# A minibinder for a tetratricopeptide repeat protein from an Anaerolineales bacterium

Target sequence: MSKWWPFRKSEQTPQNTYREEEQAFHKHETELRQYMAQQIEAGVSRQALLKKMEAQAIELEQVQNTADDKGRLRAYDLVYGELRDALMRNLQSGRVLEMNGRIAEAIDYYETAVADQMSTRFPYEHLRIIYRRQEQYADALRICETAVANPFLEDKDHQHFQSWVDKFKQHLQTS

Starting binder: MDDEILKKIIKELYAKFKGSENPWELYQILSDILKEIADNEKDKKSFRRVKRILFKEFDKYLNK

Folding the sequences together gives this model.
């Protein structure tokens, strides 16, 4: 009902600054969502968007002085959080399906996480294992090459998946 | 809050969820708690820093 206990929202206690911040928040939320849609249409991965938005928010935090700045940061918090949650829920869905033996469905979710360029080895590692077990070595190779090319993974992950690239290439060459 | 303390907290939380069939339960718990706190947090800058550290540490445990 109301966060403003005992000062209900119907009371006019705040300065115009709160109204300005609320208006800025809605404006920047709309603009940020349009920006995201444009970037996705242009082929920017959802992980790359997360990194861009994080960097923008960190910079804005250094100079937040106005109601507009505060509204912008609120918009980043909301939209960034929703995007992060969407990526994680997709990955969680894949894991739940895999744990229940529904491998074909799990693959679809993990492939989505790969297309998102997620910054964790988890979807790449699970797909590598799945495709190898299914003797789909071309797909296993593709996933490992994609992991090596993913700039958001750490060097140790690149090295790990490069070793599997070498193994799968050798296998495919000798069959 | 000190970055070292935050990293230790995540490590301890992960250890408590180590036997979980779905480690994403920890992520969902953290996300829900952070959303609840965010509605009431007055120091938005410090809170954003805490969130970034917590989720980066959680990502490290996804690789184990």
């Amino acid at each position: 009902m109301s966060k403003w206990w005992p000062f209900r929202k119907s009371e006019q206690t705040p300065q115009n600054t709160y109204r300005e911040e609320e208006q800025a928040f809605h404006k920047h939320e709309t603009e940020l969502r349009q920006y995201m849609a444009q970037q996705i249409e242009a082929g920017v991965s959802r992980q790359a968007l997360l990194k861009k938005m994080e960097a923008q928010a960190i910079e804005l935090e250094q100079v937040q002085n106005t109601a507009d700045d505060k509204g912008r940061l609120r918009a980043y918090d909301l939209v960034y959080g929703e995007l992060r949650d969407a990526l994680m829920r997709n990955l969680q869905s894949g894991r739940v399906l895999e744990m229940n033996g529904r491998i074909a469905e799990a693959i679809d979710y993990y492939e989505t996480a790969v297309a998102d360029q997620m910054s964790t080895r988890f979807p790449y590692e699970h797909l590598r294992i799945i495709y190898r077990r299914q003797e789909q070595y071309a797909d296993a190779l593709r996933i490992c090459e994609t992991a090596v090319a993913n700039p958001f993974l750490e060097d140790k992950d690149h090295q790990h998946f490069q070793s599997w690239v070498d193994k799968f290439k050798q296998h495919l060459q000798t069959s | 809050m000190d970055d070292e303390i935050l990293k230790k907290i995540i490590k301890e939380l992960y250890a408590k969820f180590k036997g979980s069939e779905n480690p994403w339960e920890l992520y969902q718990i953290l996300s829900d708690i952070l959303k609840e706190i965010a509605d009431n947090e007055k120091d938005k800058k410090s809170f954003r820093r805490v969130k970034r550290i917590l989720f980066k540490e959680f990502d490290k445990y996804l690789n184990k």

All structures here, and every gain, loss or lack of change in binding, come from computation rather than measurement.

## The far end of helix 3

L62S is predicted to weaken binding. The binder's Leu62 rests against the target's Met88, and with serine there the complex has no reliable pose. A small polar group probably suits this hydrophobic spot poorly. The starting design remains the template.

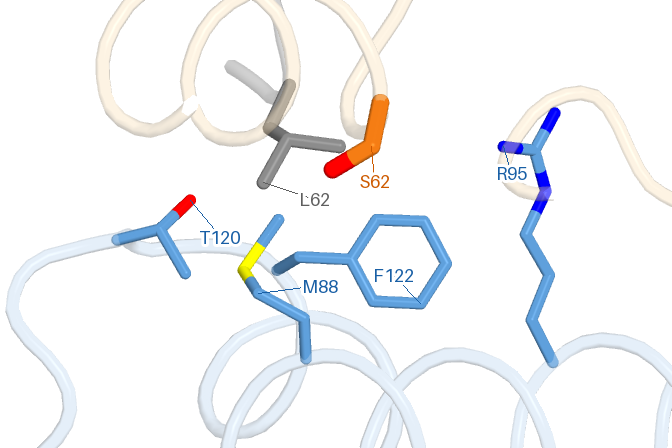
L62S near the target's Met88, Arg95, Thr120 and Phe122, with the old side chain gray, the new one orange and target residues blue. Each close-up shows one of several predicted models, with close polar atoms joined by dashes; a bond that most other predictions lack is treated as absent in the text.

With L62I, computed binding goes up, and this variant becomes the template. Isoleucine leaves Met88 and only grazes the target's Thr120, but the binder shifts: its Asn22 meets Arg95, and its Pro23 takes over Leu91 and Phe122 from Trp24. The gain may come from this reseating.

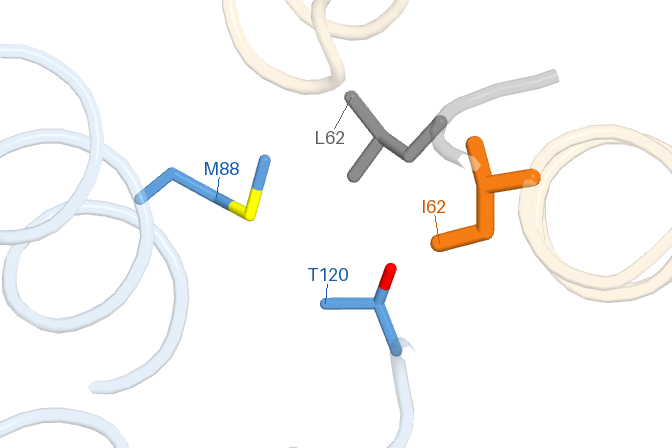
L62I with the target's Met88 and Thr120.

K44F+N63P is predicted to weaken binding severely, leaving no dependable pose. In the template, Lys44 pairs with the target's Glu21, while Asn63 hydrogen-bonds to the Ser119 backbone and, through its own backbone, to Lys156. Proline could disrupt both bonds and distort the helix end, though the changes are not separated here.

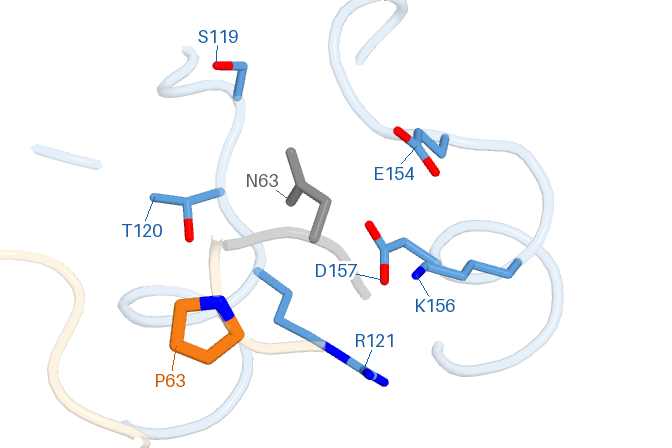
N63P laid onto the template's pose, near the target's Ser119, Thr120, Lys156 and Asp157.

For R48Y+K64Y, predicted binding is reduced. Tyr48 lies against the target's Leu73, Arg74 and Asp77 but lacks arginine's salt bridges to Glu61 and Asp77. Tyr64 loses a backbone hydrogen bond to Lys156 and just brushes the target around Arg121. The binder docks differently, and either change could be responsible.

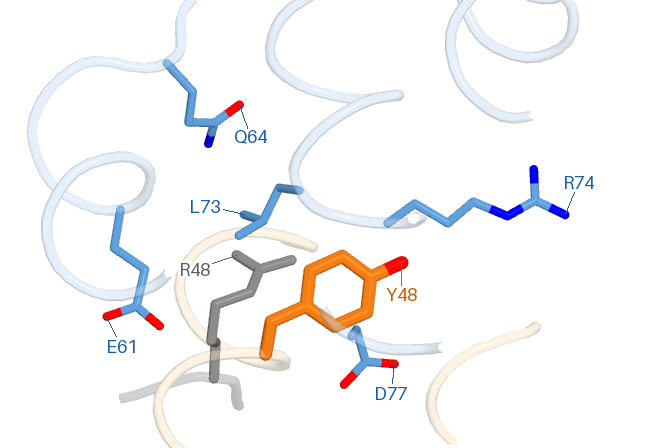
R48Y among the target's Glu61, Leu73, Arg74 and Asp77.

## The face around the target's Tyr80 and Asp85

F55Y is predicted to strengthen binding and is carried forward. The binder's ring keeps its contact with Arg84 and now also reaches Tyr80, perhaps because a hydroxyl suits this partly polar surface. Nearby, the binder's Phe58 settles on Met88 and its Tyr27 gains a hydrogen bond to the Asp85 backbone.

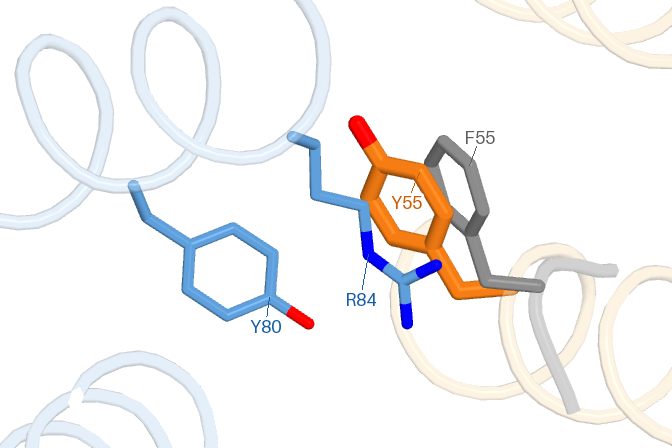
F55Y with the target's Tyr80 and Arg84.

Computed binding goes up with S31K+K44F, and both changes enter the template. Neither position has a lasting target contact just beforehand. Now Lys31 forms a salt bridge with Asp85, and Phe44 lies across the target's Lys70, Leu73 and Arg74. Either could contribute, and the tolerance of Phe44 points to proline as the likelier problem in K44F+N63P.

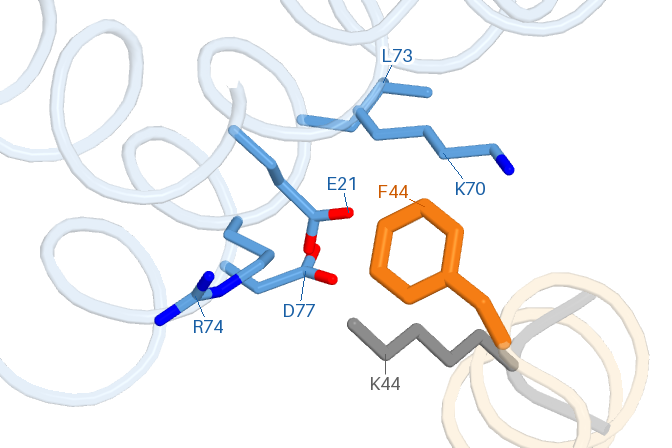
K44F with the target's Lys70, Leu73, Arg74 and Asp77.

## Helix 1 and the charged contacts

L6I+I9Y leaves predicted binding about the same, so the template stays. Binder position 6 is off the interface either way, while Tyr9 gives up isoleucine's packing on the target's Trp4 and Trp5. These contacts with the target's N-terminal tail seem to count for little.

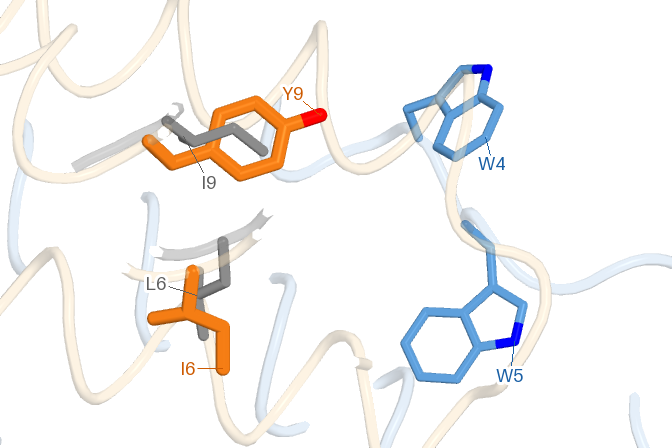
L6I+I9Y near the target's Trp4 and Trp5.

With F44E+D59E, computed binding goes down sharply. Glu44 loses the ring's contacts and puts a negative charge near the target's Asp77, where it may be repelled. Glu59 keeps aspartate's salt bridge to Arg84 and adds one to the target's Lys51, yet the binder's Tyr55 leaves Tyr80. Glu44 is the more obvious suspect, but it is not isolated.

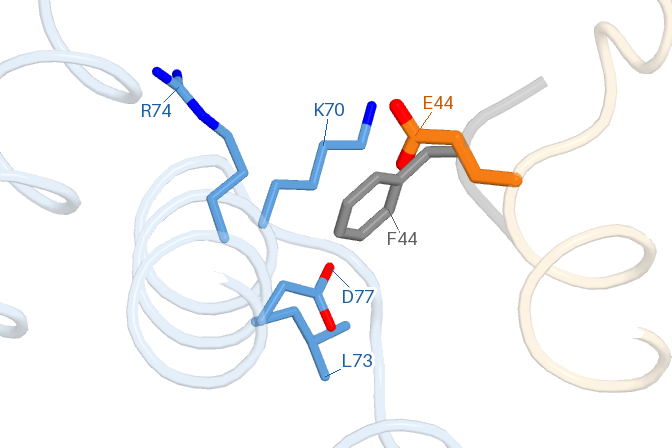
F44E near the target's Lys70, Leu73, Arg74 and Asp77.

K31N is predicted to weaken binding greatly. Asparagine, shorter and uncharged, scarcely reaches the target's Asp85, so the salt bridge goes, as does Tyr27's bond to the Asp85 backbone. As a single change, this is good evidence that the charge and reach of Lys31 matter.

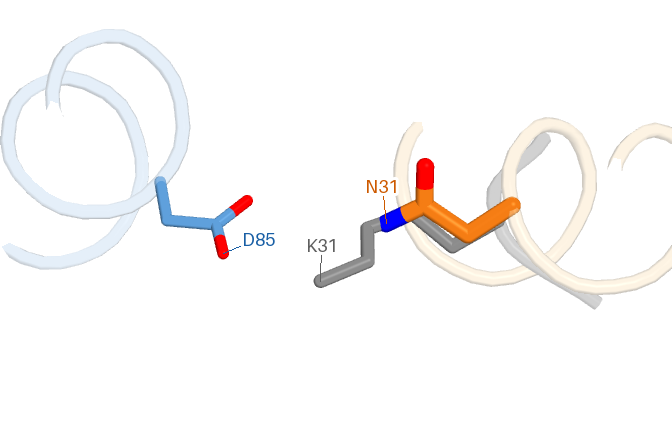
K31N opposite the target's Asp85.

Predicted binding is essentially unchanged by E12K+N22D, which is set aside. Lys12 loses glutamate's contact with the target's Trp4, and Asp22 adds a salt bridge to the existing packing on Arg95. An exposed ion pair may barely repay the water it displaces.

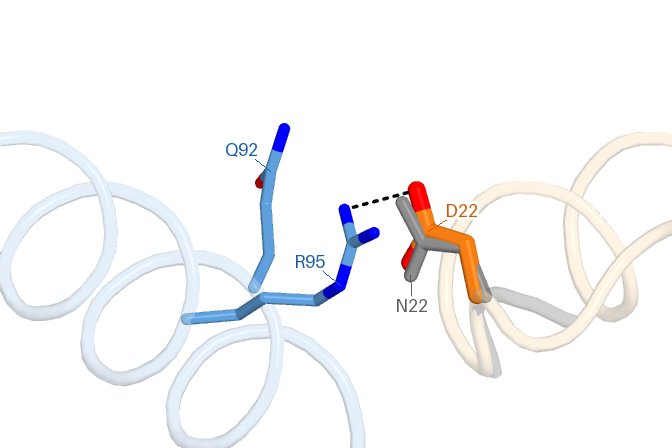
N22D with the target's Gln92 and Arg95.

## The target's tail and the binder's aromatic rings

K8S+N40F makes no real difference to computed binding. The binder's Lys8 lies on Trp4, and its Asn40 touches Phe7 and hydrogen-bonds to the Arg8 backbone. Neither replacement holds on to the target, again suggesting that the tail is dispensable.

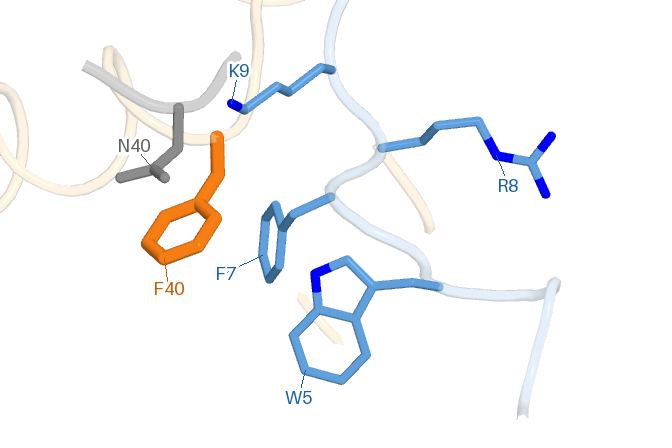
N40F near the target's Trp5, Phe7, Arg8 and Lys9.

E12K+F44Y also leaves predicted binding level. Lys12 lets go of Trp4, while Tyr44 stays on the target's Leu73 and Arg74 and trades the Lys70 contact for a hydrogen bond to Asp77. Either ring appears to fit, and the template keeps phenylalanine.

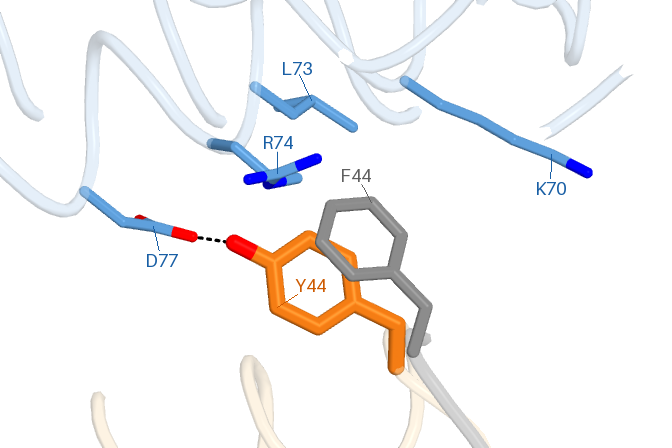
F44Y with the target's Lys70, Leu73, Arg74 and Asp77.

Computed binding goes down with F58L. Phenylalanine covers the target's Met88, whereas leucine only skims Arg84. The smaller side chain probably cannot replace the ring's packing against methionine, and new contacts elsewhere do not compensate.

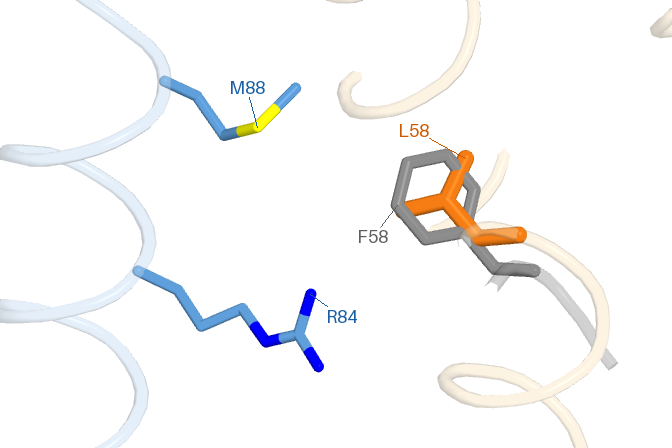
F58L with the target's Arg84 and Met88.

With K8R, predicted binding holds steady. Arginine makes only glancing contact with the target's Trp4, where lysine packs, and the binder's Asn63 picks up a bond to the Arg121 backbone. The template is retained.

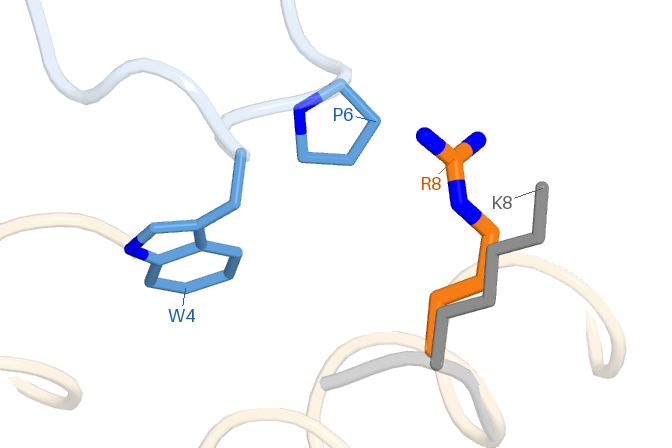
K8R beside the target's Trp4 and Pro6.

E12N+F44Q has little effect on computed binding and is not adopted. Asn12 still touches the target's Trp4, but Gln44 loses all the ring's contacts. So the ring does not look essential: the large drop with F44E+D59E more likely reflects the charge or D59E, and Lys31 probably explains much of the S31K+K44F gain.

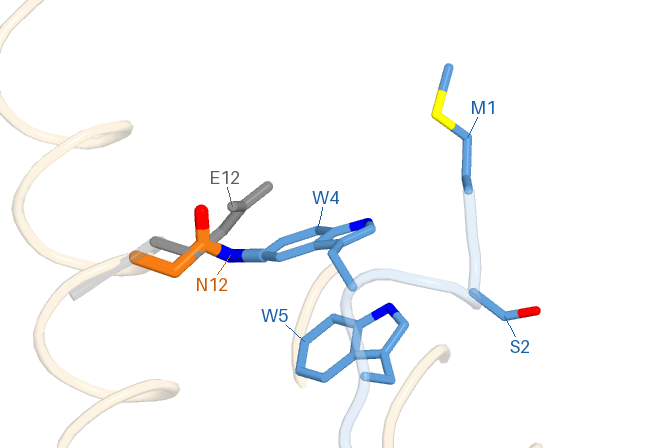
E12N near the target's Met1, Ser2, Trp4 and Trp5.

## Around the target's Asp77 and Trp4

For N40R+K51L, predicted binding is greatly reduced. Arg40 loses asparagine's hold on the target's tail, Leu51 loses the binder lysine's salt bridge to Asp77, and the pose shifts. Since K8S+N40F sheds the same tail contacts harmlessly, the lost bridge is the likelier cause, although Arg40 is not cleared.

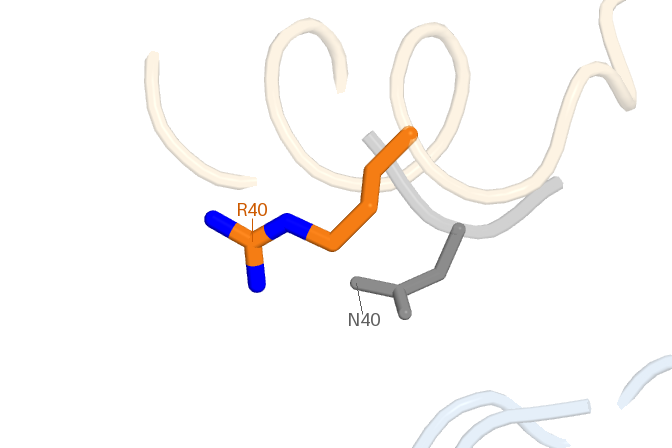
N40R with the template laid onto the new pose, where no target residue is close enough to draw.

E12K alone leaves predicted binding much as it was. The contact with the target's Trp4 disappears without apparent cost, consistent with both paired variants containing this change.

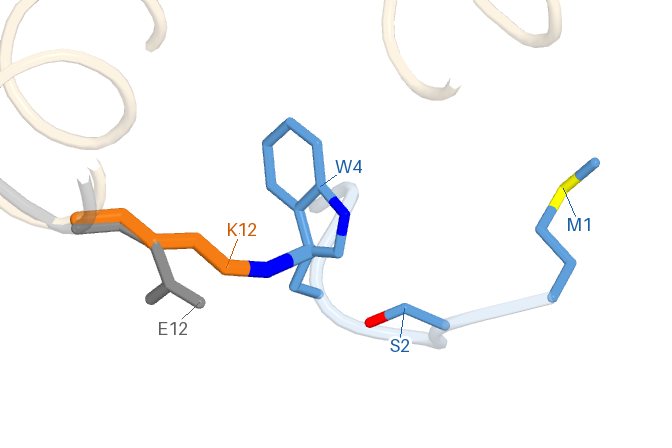
E12K near the target's Met1, Ser2 and Trp4.

A38K+R48L is predicted to strengthen binding and becomes the template. Lys38 forms a salt bridge with the target's Asp77, where alanine makes no lasting contact. Leu48 gives up arginine's bridges to Glu61 and Asp77 but packs on Leu73 and Asp77, and the binder's Lys45 gains contact with Val63. Lysine may take over the charge pairing while leucine supplies a nonpolar fit, but their separate contributions are unknown.

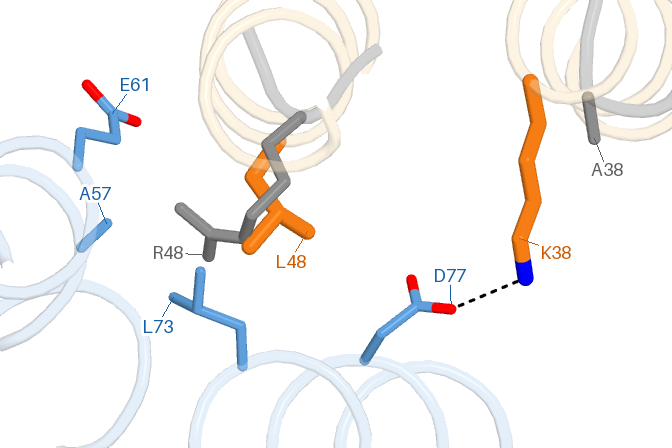
A38K+R48L with the target's Ala57, Glu61, Leu73 and Asp77.

## The whole interface

The best design carries S31K+A38K+K44F+R48L+F55Y+L62I. Its interface is modelled with confidence, and its predicted binding is greatly improved over the start.

Final binder: MDDEILKKIIKELYAKFKGSENPWELYQILKDILKEIKDNEKDFKSFLRVKRILYKEFDKYINK

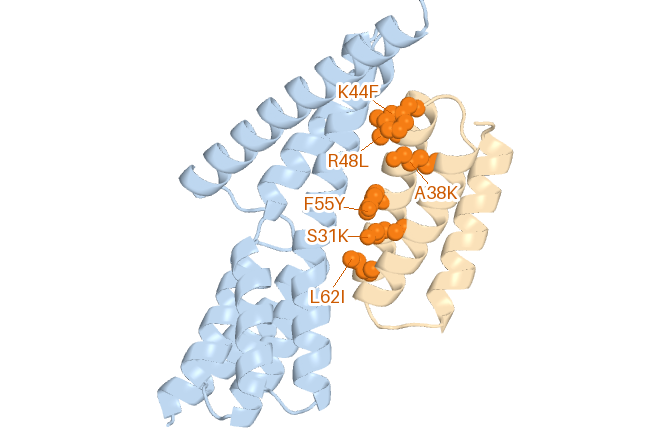
The final complex, with the target pale blue, the binder pale orange and the side chains that differ from the start as orange spheres.

The predictions favor a binder whose helices 2 and 3 bring positive charges to the target's acidic residues. Lys31 opposite Asp85 has the clearest support. Lys38 and Lys51 pair with Asp77, and Arg52 with Glu61, while the binder's Asp59 pairs with Arg84.

Between these charges, the predictions favor aromatic packing: Tyr55 on the target's Tyr80 and Arg84, and Phe58 on Met88, which the binder's Trp24 and Tyr27 also contact. Isoleucine is preferred at binder position 62. Leucine at 48 sits well alongside Lys38, and position 44 accepts phenylalanine, tyrosine or glutamine.

The changes to avoid are a short neutral residue at 31, leucine at 58 and serine at 62. Paired variants also argue, less firmly, against proline at 63, glutamate at 44, tyrosine at 48 and loss of the lysine at 51. Contacts with the target's N-terminal tail come and go with little predicted effect and appear not to be worth designing around.